Side-chain swaps in an antibody Fv against FliS

The target is the flagellar secretion chaperone FliS from Gammaproteobacteria.

Target sequence: MYNKGLKAYASVGVSNQVVTADPYRVIQMLLQGALDKMAYAKGAIERKDFAAKAENLTKSVAIVNALQDALDMDVKAEVTNNLFDLYSFIIDQLTDVSVDNDITKLEETMFVLRQIKEGWDAIPVSAREEGLRMQAERQAAGA

Starting Fv, numbered sequentially along each chain: VH: QITLKESGPTLVKPTQTLTLTCTFSGFSLSISGLNVSWIRQPPGKALEWLASIFLKDYKSYNPSLKSRLTVTKDTSKNQVVLTMTNMDPVDTATYYCARKVSPSRWYWGQGTLVTVSS VL: DIQMTQSPSSLSTSVGDRVTITCRASQDISKRLAWYQQKPGKAPKLLIYDASTLESGVASRFSGSGSGTDFTFTISSLQPEDVATYFCQQSKYQRLTFGQGTKLEIK

Computed backbone of the complex, before any changes:
């Protein structure tokens, strides 16, 4: 799962090189950012601040969409398809929360995304370094 | 060759519970990453997604029908099962199961017509 | 939910004519769109997936294009056997949504 997760995102840094040289950290930051927005939305629902809820759920959905769009679907791995389906599920669940304010559903959704982030955070340093080297080789070959 | 076949009653009375089974041939439902959907089409109308079951046991439901729907899988029988409670004549439709093979590519069963009538 | 708005709802044209059907998604769905042909009493038949990839065994007169929110399906030269209803499907999200269909008839 961990090495395949890196390969699922291998093209993000290459196609968007003006953003960062470390695509691993970009994905890590997006995963944490989405979780942070979901937590803010949970607090907003608890205090009945529905404007803050809407703002934070919208931002979280945008981040999860970006994570899903960044998947390299040319990498025909089971993990790439599984991540795509999980991100689709998360977006569907967040859309429901925006309507029904269901905190249990939001917490379950946060748990799913947290599992994805834990898998990403657990990628060994050697696997990260190999992924960056392969990406640099593809860039040098004339993309 | 992968095939899907829907089975279940063709006639259901109002208020009864519909149970439909999708039986798979040519692959095992014990494979992780599997994504199966139920979709219906009322006569002369657009297709409507009902529910999906995917990965180990994640489930998604059409929000307008969620309180009436349950989807489960039975890997020992190679089946996915849809249950829909409190049937009404407006639920008369052809019911399909479909399997996702890539992000926008699906294999469909032949469908089964379910009529809801007294 | 992602709403799929398909146009036109019906179309009557002549054999040999070029047919164009459009689908608009309410949100960006990348290339996660399929086109189907459906004849009365039959299951949908997949023609095009990933917005533009032709399914194996499908005639080359069928084509698709687009990405994001705007998608086009084309029959380059209408044949009598192409009389059917055509619809699009998005699958970026688990909540699959479908266009309402375009009924295509000859003359």
């Amino acid at each position: 799962m961990y090495n395949k997760g890196l390969k699922a995102y291998a093209s993000v840094g290459v196609s968007n090189q003006v953003v960062t040289a470390d695509p691993y950290r970009v994905i890590q930051m997006l995963l944490q950012g989405a979780l942070d927005k979901m937590a803010y939305a949970k607090g907003a629902i608890e205090r009945k601040d529905f404007a803050a809820k809407a703002e934070n759920l919208t931002k979280s959905v945008a981040i999860v969409n970006a994570l899903q769009d960044a998947l390299d679907m040319d990498v025909k791995a089971e993990v790439t398809n599984n991540l795509f389906d999980l991100y689709s599920f998360i977006i569907d669940q967040l859309t429901d929360v925006s309507v029904d304010n269901d905190i249990t559903k939001l917490e379950e959704t946060m748990f799913v995304l947290r599992q994805i982030k834990e898998g990403w955070d657990a990628i060994p340093v050697s696997a990260r370094e190999e992924g960056l080297r392969m990406q640099a080789e593809r860039q040098a070959a004339g993309a | 060759q992968i095939t899907l076949k829907e089975s279940g009653p063709t006639l259901v009375k109002p208020t009864q519970t519909l149970t439909l089974t999708c039986t798979f041939s040519g692959f095992s439902l014990s494979i992780s990453g599997l994504n199966v959907s139920w979709i219906r089409q009322p006569p002369g109308k657009a297709l409507e997604w009902l529910a999906s079951i995917f990965l180990k046991d994640y489930k998604s439901y059409n929000p307008s029908l969620k309180s009436r729907l349950t989807v489960t899988k039975d890997t020992s029988k190679n089946q996915v099962v849809l249950t829909m409670t409190n049937m009404d004549p407006v639920d008369t439709a052809t019911y399909y199961c479909a399997r996702k093979v890539s992000p926008s590519r699906w294999y469909w069963g032949q469908g089964t017509l379910v009529t809801v009538s007294s | 939910d992602i709403q799929m708005t398909q146009s036109p709802s019906s179309l009557s044209t002549s054999v040999g004519d070029r047919v164009t059907i459009t689908c608009r998604a309410s949100q960006d769905i990348s290339k996660r769109l399929a086109w189907y042909q459906q004849k009365p009493g039959k299951a949908p038949k997949l023609l095009i997936y990933d917005a533009s990839t032709l399914e194996s065994g499908v005639a080359s007169r069928f084509s698709g294009s687009g990405s994001g929110t705007d998608f086009t399906f084309t029959i380059s030269s209408l044949q009598p056997e192409d009389v059917a209803t055509y619809f699009c499907q998005q699958s970026k999200y688990q909540r699959l949504t479908f266009g309402q269909g375009t009924k295509l008839e000859i003359k």

All structures and binding outcomes here are computed rather than measured.

Step 1. The binder is changed by light R32Y, and predicted binding improves. Both side chains at this CDR-L1 position rest against target Phe84, but an aromatic ring probably suits that nonpolar neighbor better than a charged arginine does. The variant becomes the parent, the best design so far and the basis for the next comparison.

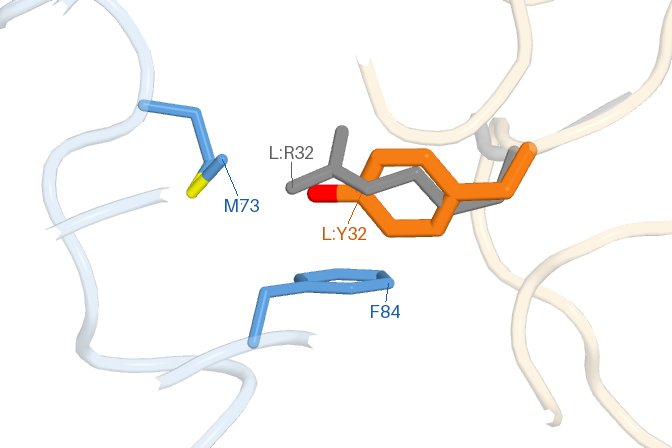
Light R32Y, with the old side chain gray, the new one orange, and target Met73 and Phe84 blue. Only one of the repeated predictions is pictured each time, with dashes for its possible hydrogen bonds; the text follows the consensus of the predictions, so the two can differ.

Step 2. The heavy K59T + V101H variant parallels the parent in predicted binding. Before and after, position 59 in CDR-H2 only grazes target Phe89, as position 101 in CDR-H3 does target Asn81. Such marginal contacts seem to offer little to gain or lose, and the parent stays.

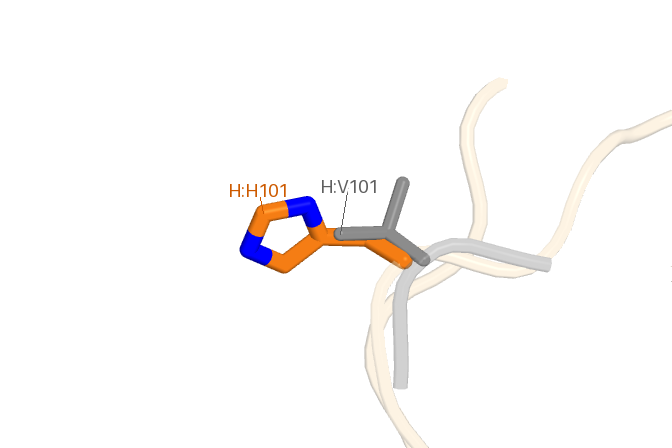
Heavy V101H, with no target residue near enough to draw.

Step 3. If heavy F54T + L55I is introduced, binding is expected to weaken. In CDR-H2, Ile55 preserves the leucine's packing against target Asn82 and Leu86. Phe54, however, lies against target Asp85 and Phe89, whereas the small, polar threonine scarcely reaches Asp85. Although heavy Asn35 gains packing on that aspartate, lost nonpolar bulk at 54 is a plausible cause. The swaps are not tested separately, and both are dropped.

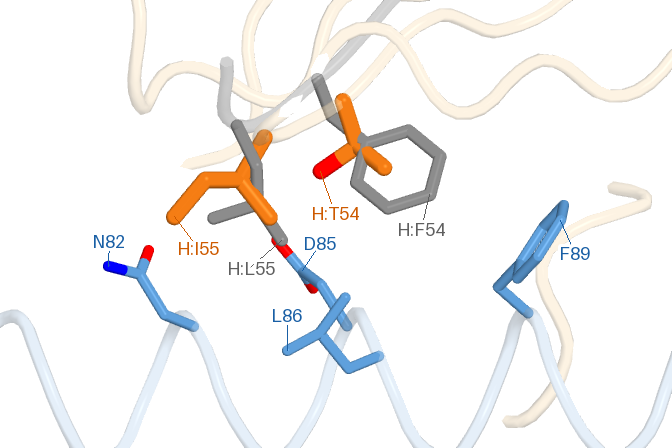
Heavy F54T + L55I beside target Asn82, Asp85, Leu86 and Phe89.

Step 4. Light Y93R makes predicted binding stronger. This CDR-L3 position gives up a hydrogen bond to target Asn65, stays against Ile91 and adds packing on Asp92. A long, positive side chain may suit a spot where nonpolar and acidic surfaces meet, although no salt bridge appears. The swap is carried forward.

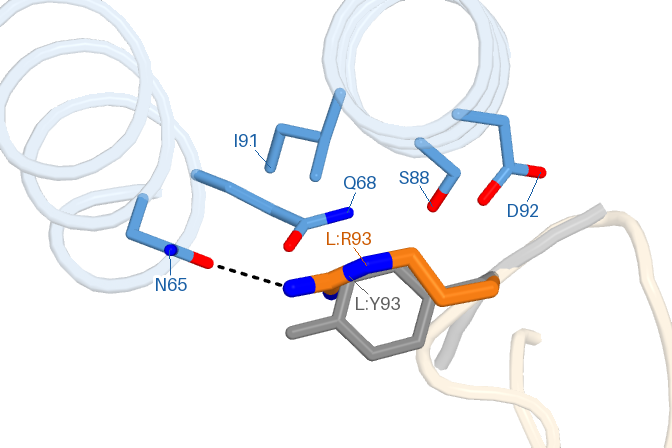
Light Y93R among target Asn65, Gln68, Ser88, Ile91 and Asp92.

Step 5. The binder receives heavy F54Y + light Q94Y, and modelled binding is impaired. Heavy Tyr54 keeps target Phe89 but loses Asp85. Light Tyr94 still hydrogen-bonds to target Asp85 and now packs there, but forfeits the glutamine's contacts with Ser88 and Phe89. Light residues 94 and 95 also lose their backbone hydrogen bonds to target Asp92, suggesting that the bulkier ring unseats CDR-L3. Either swap may contribute, and neither is kept.

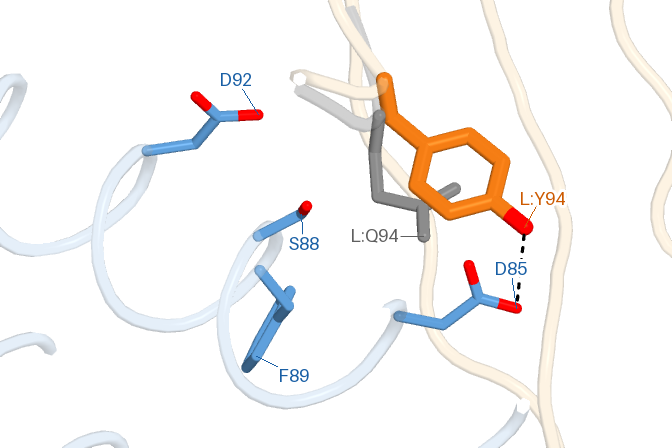
Light Q94Y with target Asp85, Ser88, Phe89 and Asp92.

Step 6. The heavy W106F + light R95K variant outperforms the parent in predicted binding. Heavy position 106 in CDR-H3 has no lasting target contact with either ring. Light Lys95 repeats the arginine's backbone hydrogen bond and packing with target Asp92 and its salt bridge to Asp96. Heavy Phe54 gains contact with target Leu86, but the contacts do not clearly explain the improvement. Both swaps are kept.

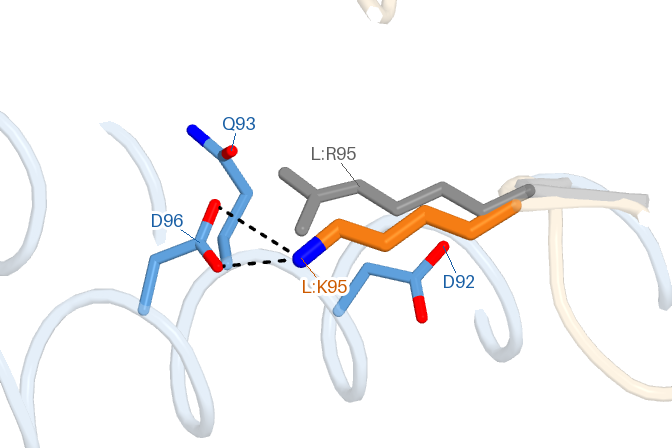
Light R95K near target Asp92, Gln93 and Asp96.

Step 7. If heavy F54L + light S30N is introduced, binding is expected to improve. Light Asn30 in CDR-L1 hydrogen-bonds to target Asp69, where serine had no regular partner. Heavy Leu54 holds target Asp85 but releases Leu86 and Phe89, and heavy Ser60 picks up the latter. Light Lys92 gains a backbone hydrogen bond to target Gln68, while light Arg93 loses its packing on Asp92 and the hydrogen bonds it makes to Asn65 and Gln68 in the parent. Credit for this redistribution cannot be divided, and both swaps join the parent.

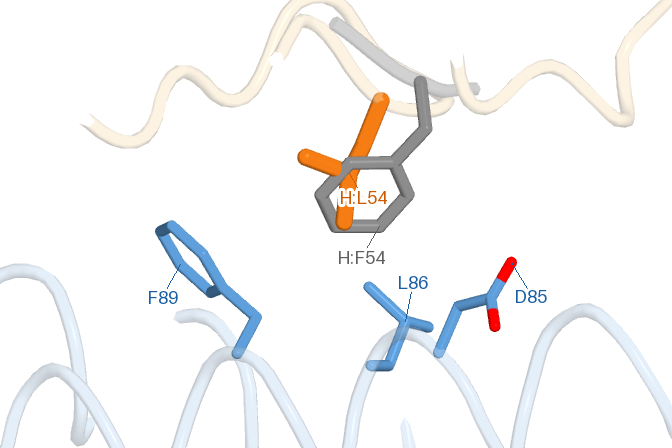
Heavy F54L beside target Asp85, Leu86 and Phe89.

Step 8. Heavy S60M + light Y32G makes predicted binding far weaker. The Fv sits differently on FliS, with heavy position 60 off target Phe89 and light position 32 off Phe84. Glycine removes the ring favored in step 1, a likely cost, though methionine may also disturb the fit. The parent stands.

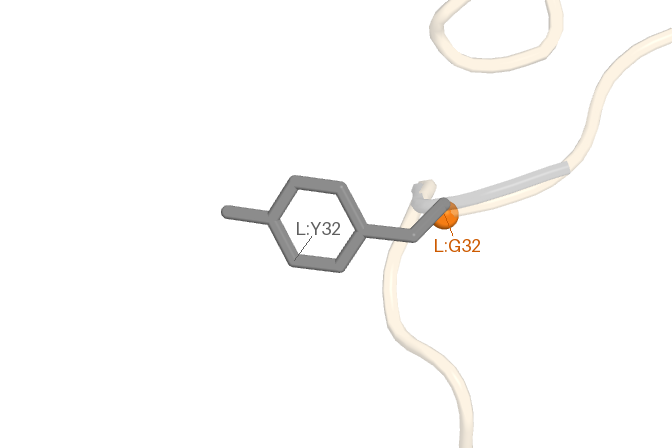
Light Y32G, with the old binder laid onto the new pose and no target residue near enough to draw.

Step 9. The binder is changed by heavy K100N + light R93Y, and a large impairment is predicted. In the parent, heavy Lys100 in CDR-H3 packs and forms a salt bridge with target Asp85, while light Arg93 touches target Ile91. The variant cannot be placed reliably, so its contacts are unknown. Removing the charge pair while reversing step 4 plausibly accounts for the loss. Both swaps are discarded.

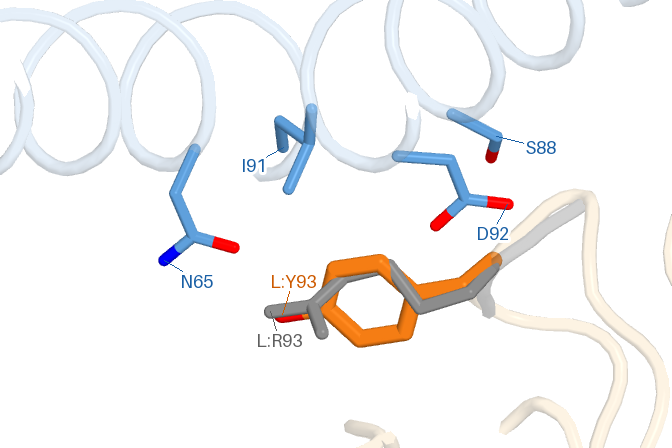
Light R93Y, with the variant laid onto the parent's pose beside target Asn65, Ser88, Ile91 and Asp92.

Step 10. The heavy S60E variant roughly matches the parent in computed binding. Glutamate keeps target Phe89 and reaches Asp92, bringing two negative charges together. Light Lys95 picks up packing on target Asp92 and a salt bridge to Asp96, while heavy Gly33 loses its backbone hydrogen bond to target Glu78. Gains and costs may cancel, and serine stays.

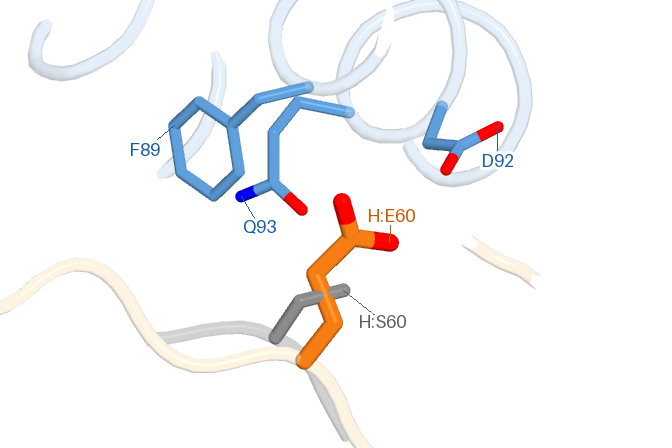
Heavy S60E near target Phe89, Asp92 and Gln93.

Step 11. If heavy S102E is introduced, binding is expected to stay about the same. This CDR-H3 position trades a glancing contact with target Asn81 for a salt bridge to Lys76. The pairing may only repay the cost of drawing both charges away from water. The swap is not kept.

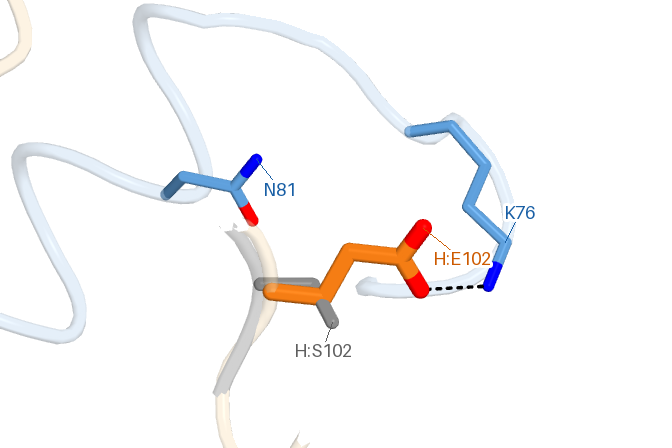
Heavy S102E with target Lys76 and Asn81.

Step 12. Heavy K56R + K59R makes predicted binding essentially no different. In CDR-H2, Arg56 just reaches target Gln115, where lysine had no persistent contact, and Arg59 skims target Phe89 as before. Conserving charge at the fringe apparently changes little, and both lysines remain.

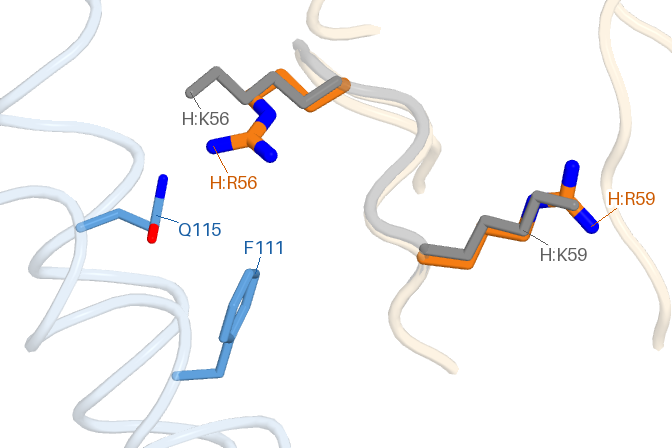
Heavy K56R + K59R near target Phe111 and Gln115.

Step 13. The binder takes heavy Y58W, with no net effect on predicted binding. Both rings at this CDR-H2 position cover target Phe89 and Val112, and tryptophan exchanges Leu86 for Phe111. This looks like an even trade of nonpolar contacts, and tyrosine is retained.

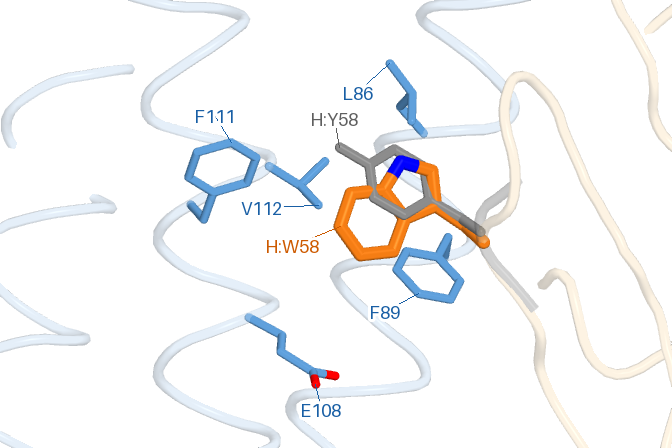
Heavy Y58W among target Leu86, Phe89, Glu108, Phe111 and Val112.

Step 14. The heavy S60A + light S91G variant runs level with the parent in modelled binding. Heavy Ala60 still meets target Phe89, and light position 91 in CDR-L3 still only brushes Phe84, so neither hydroxyl seems essential. A new salt bridge from light Lys31 to target Asp74 brings no evident net benefit. The parent is unchanged.

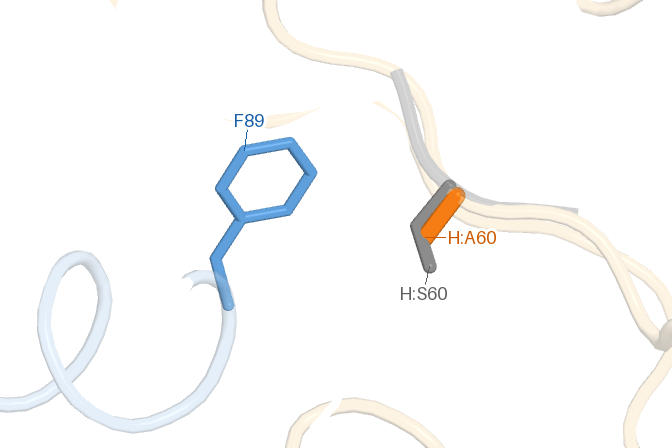
Heavy S60A beside target Phe89.

Step 15. If light K31N + S91E is introduced, binding is expected to weaken sharply. Light Asn31 loses the lysine's faint contact with target Asp74, and light Glu91 replaces a brush against Phe84 with a negative charge near Asp85. Light Arg93 recovers its contacts with target Asn65, Gln68 and Asp92, but heavy Gly33, heavy Ser60 and light Asn30 let go of target Glu78, Phe89 and Asp69, respectively. Repulsion is a likely cause, though neither swap is isolated. Both are rejected.

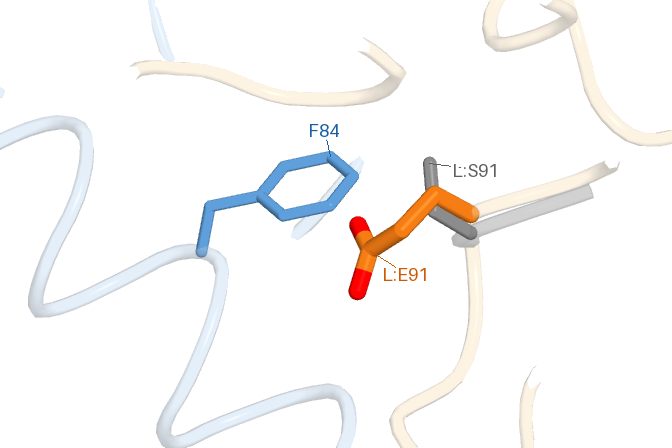
Light S91E beside target Phe84.

The best design is the parent formed in step 7, carrying heavy F54L + W106F and light S30N + R32Y + Y93R + R95K. It is predicted to bind far better than the start, and its interface is modelled with confidence.

Final sequence: VH: QITLKESGPTLVKPTQTLTLTCTFSGFSLSISGLNVSWIRQPPGKALEWLASILLKDYKSYNPSLKSRLTVTKDTSKNQVVLTMTNMDPVDTATYYCARKVSPSRFYWGQGTLVTVSS VL: DIQMTQSPSSLSTSVGDRVTITCRASQDINKYLAWYQQKPGKAPKLLIYDASTLESGVASRFSGSGSGTDFTFTISSLQPEDVATYFCQQSKRQKLTFGQGTKLEIK

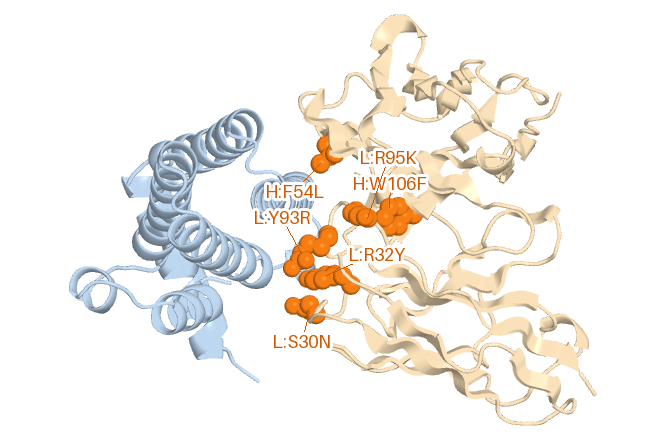
The final complex, with the target pale blue, the binder pale orange and side chains that differ from the start as orange spheres.

The predictions favor positive and hydrogen-bonding groups facing the acidic residues of FliS. Heavy Lys100 and Asn35 meet target Asp85, light Asn30 and Lys92 meet Asp69, and heavy Ser32 and Gly33 meet Glu78. The backbone of light Gln94 and Lys95 holds target Asp92, and arginine is preferred to tyrosine at light 93, against target Ile91.

On the nonpolar surface, they favor an aromatic light 32 against target Phe84, leucines at heavy 54 and 55, and an aromatic heavy 58 over target Phe89 and Val112. Extra peripheral salt bridges bring no predicted advantage. The changes to avoid, all inferred from paired swaps, are removing the ring at light 32 or the charge at heavy 100, and placing an acid at light 91, a bulky ring at light 94 or a hydroxyl-bearing side chain at heavy 54.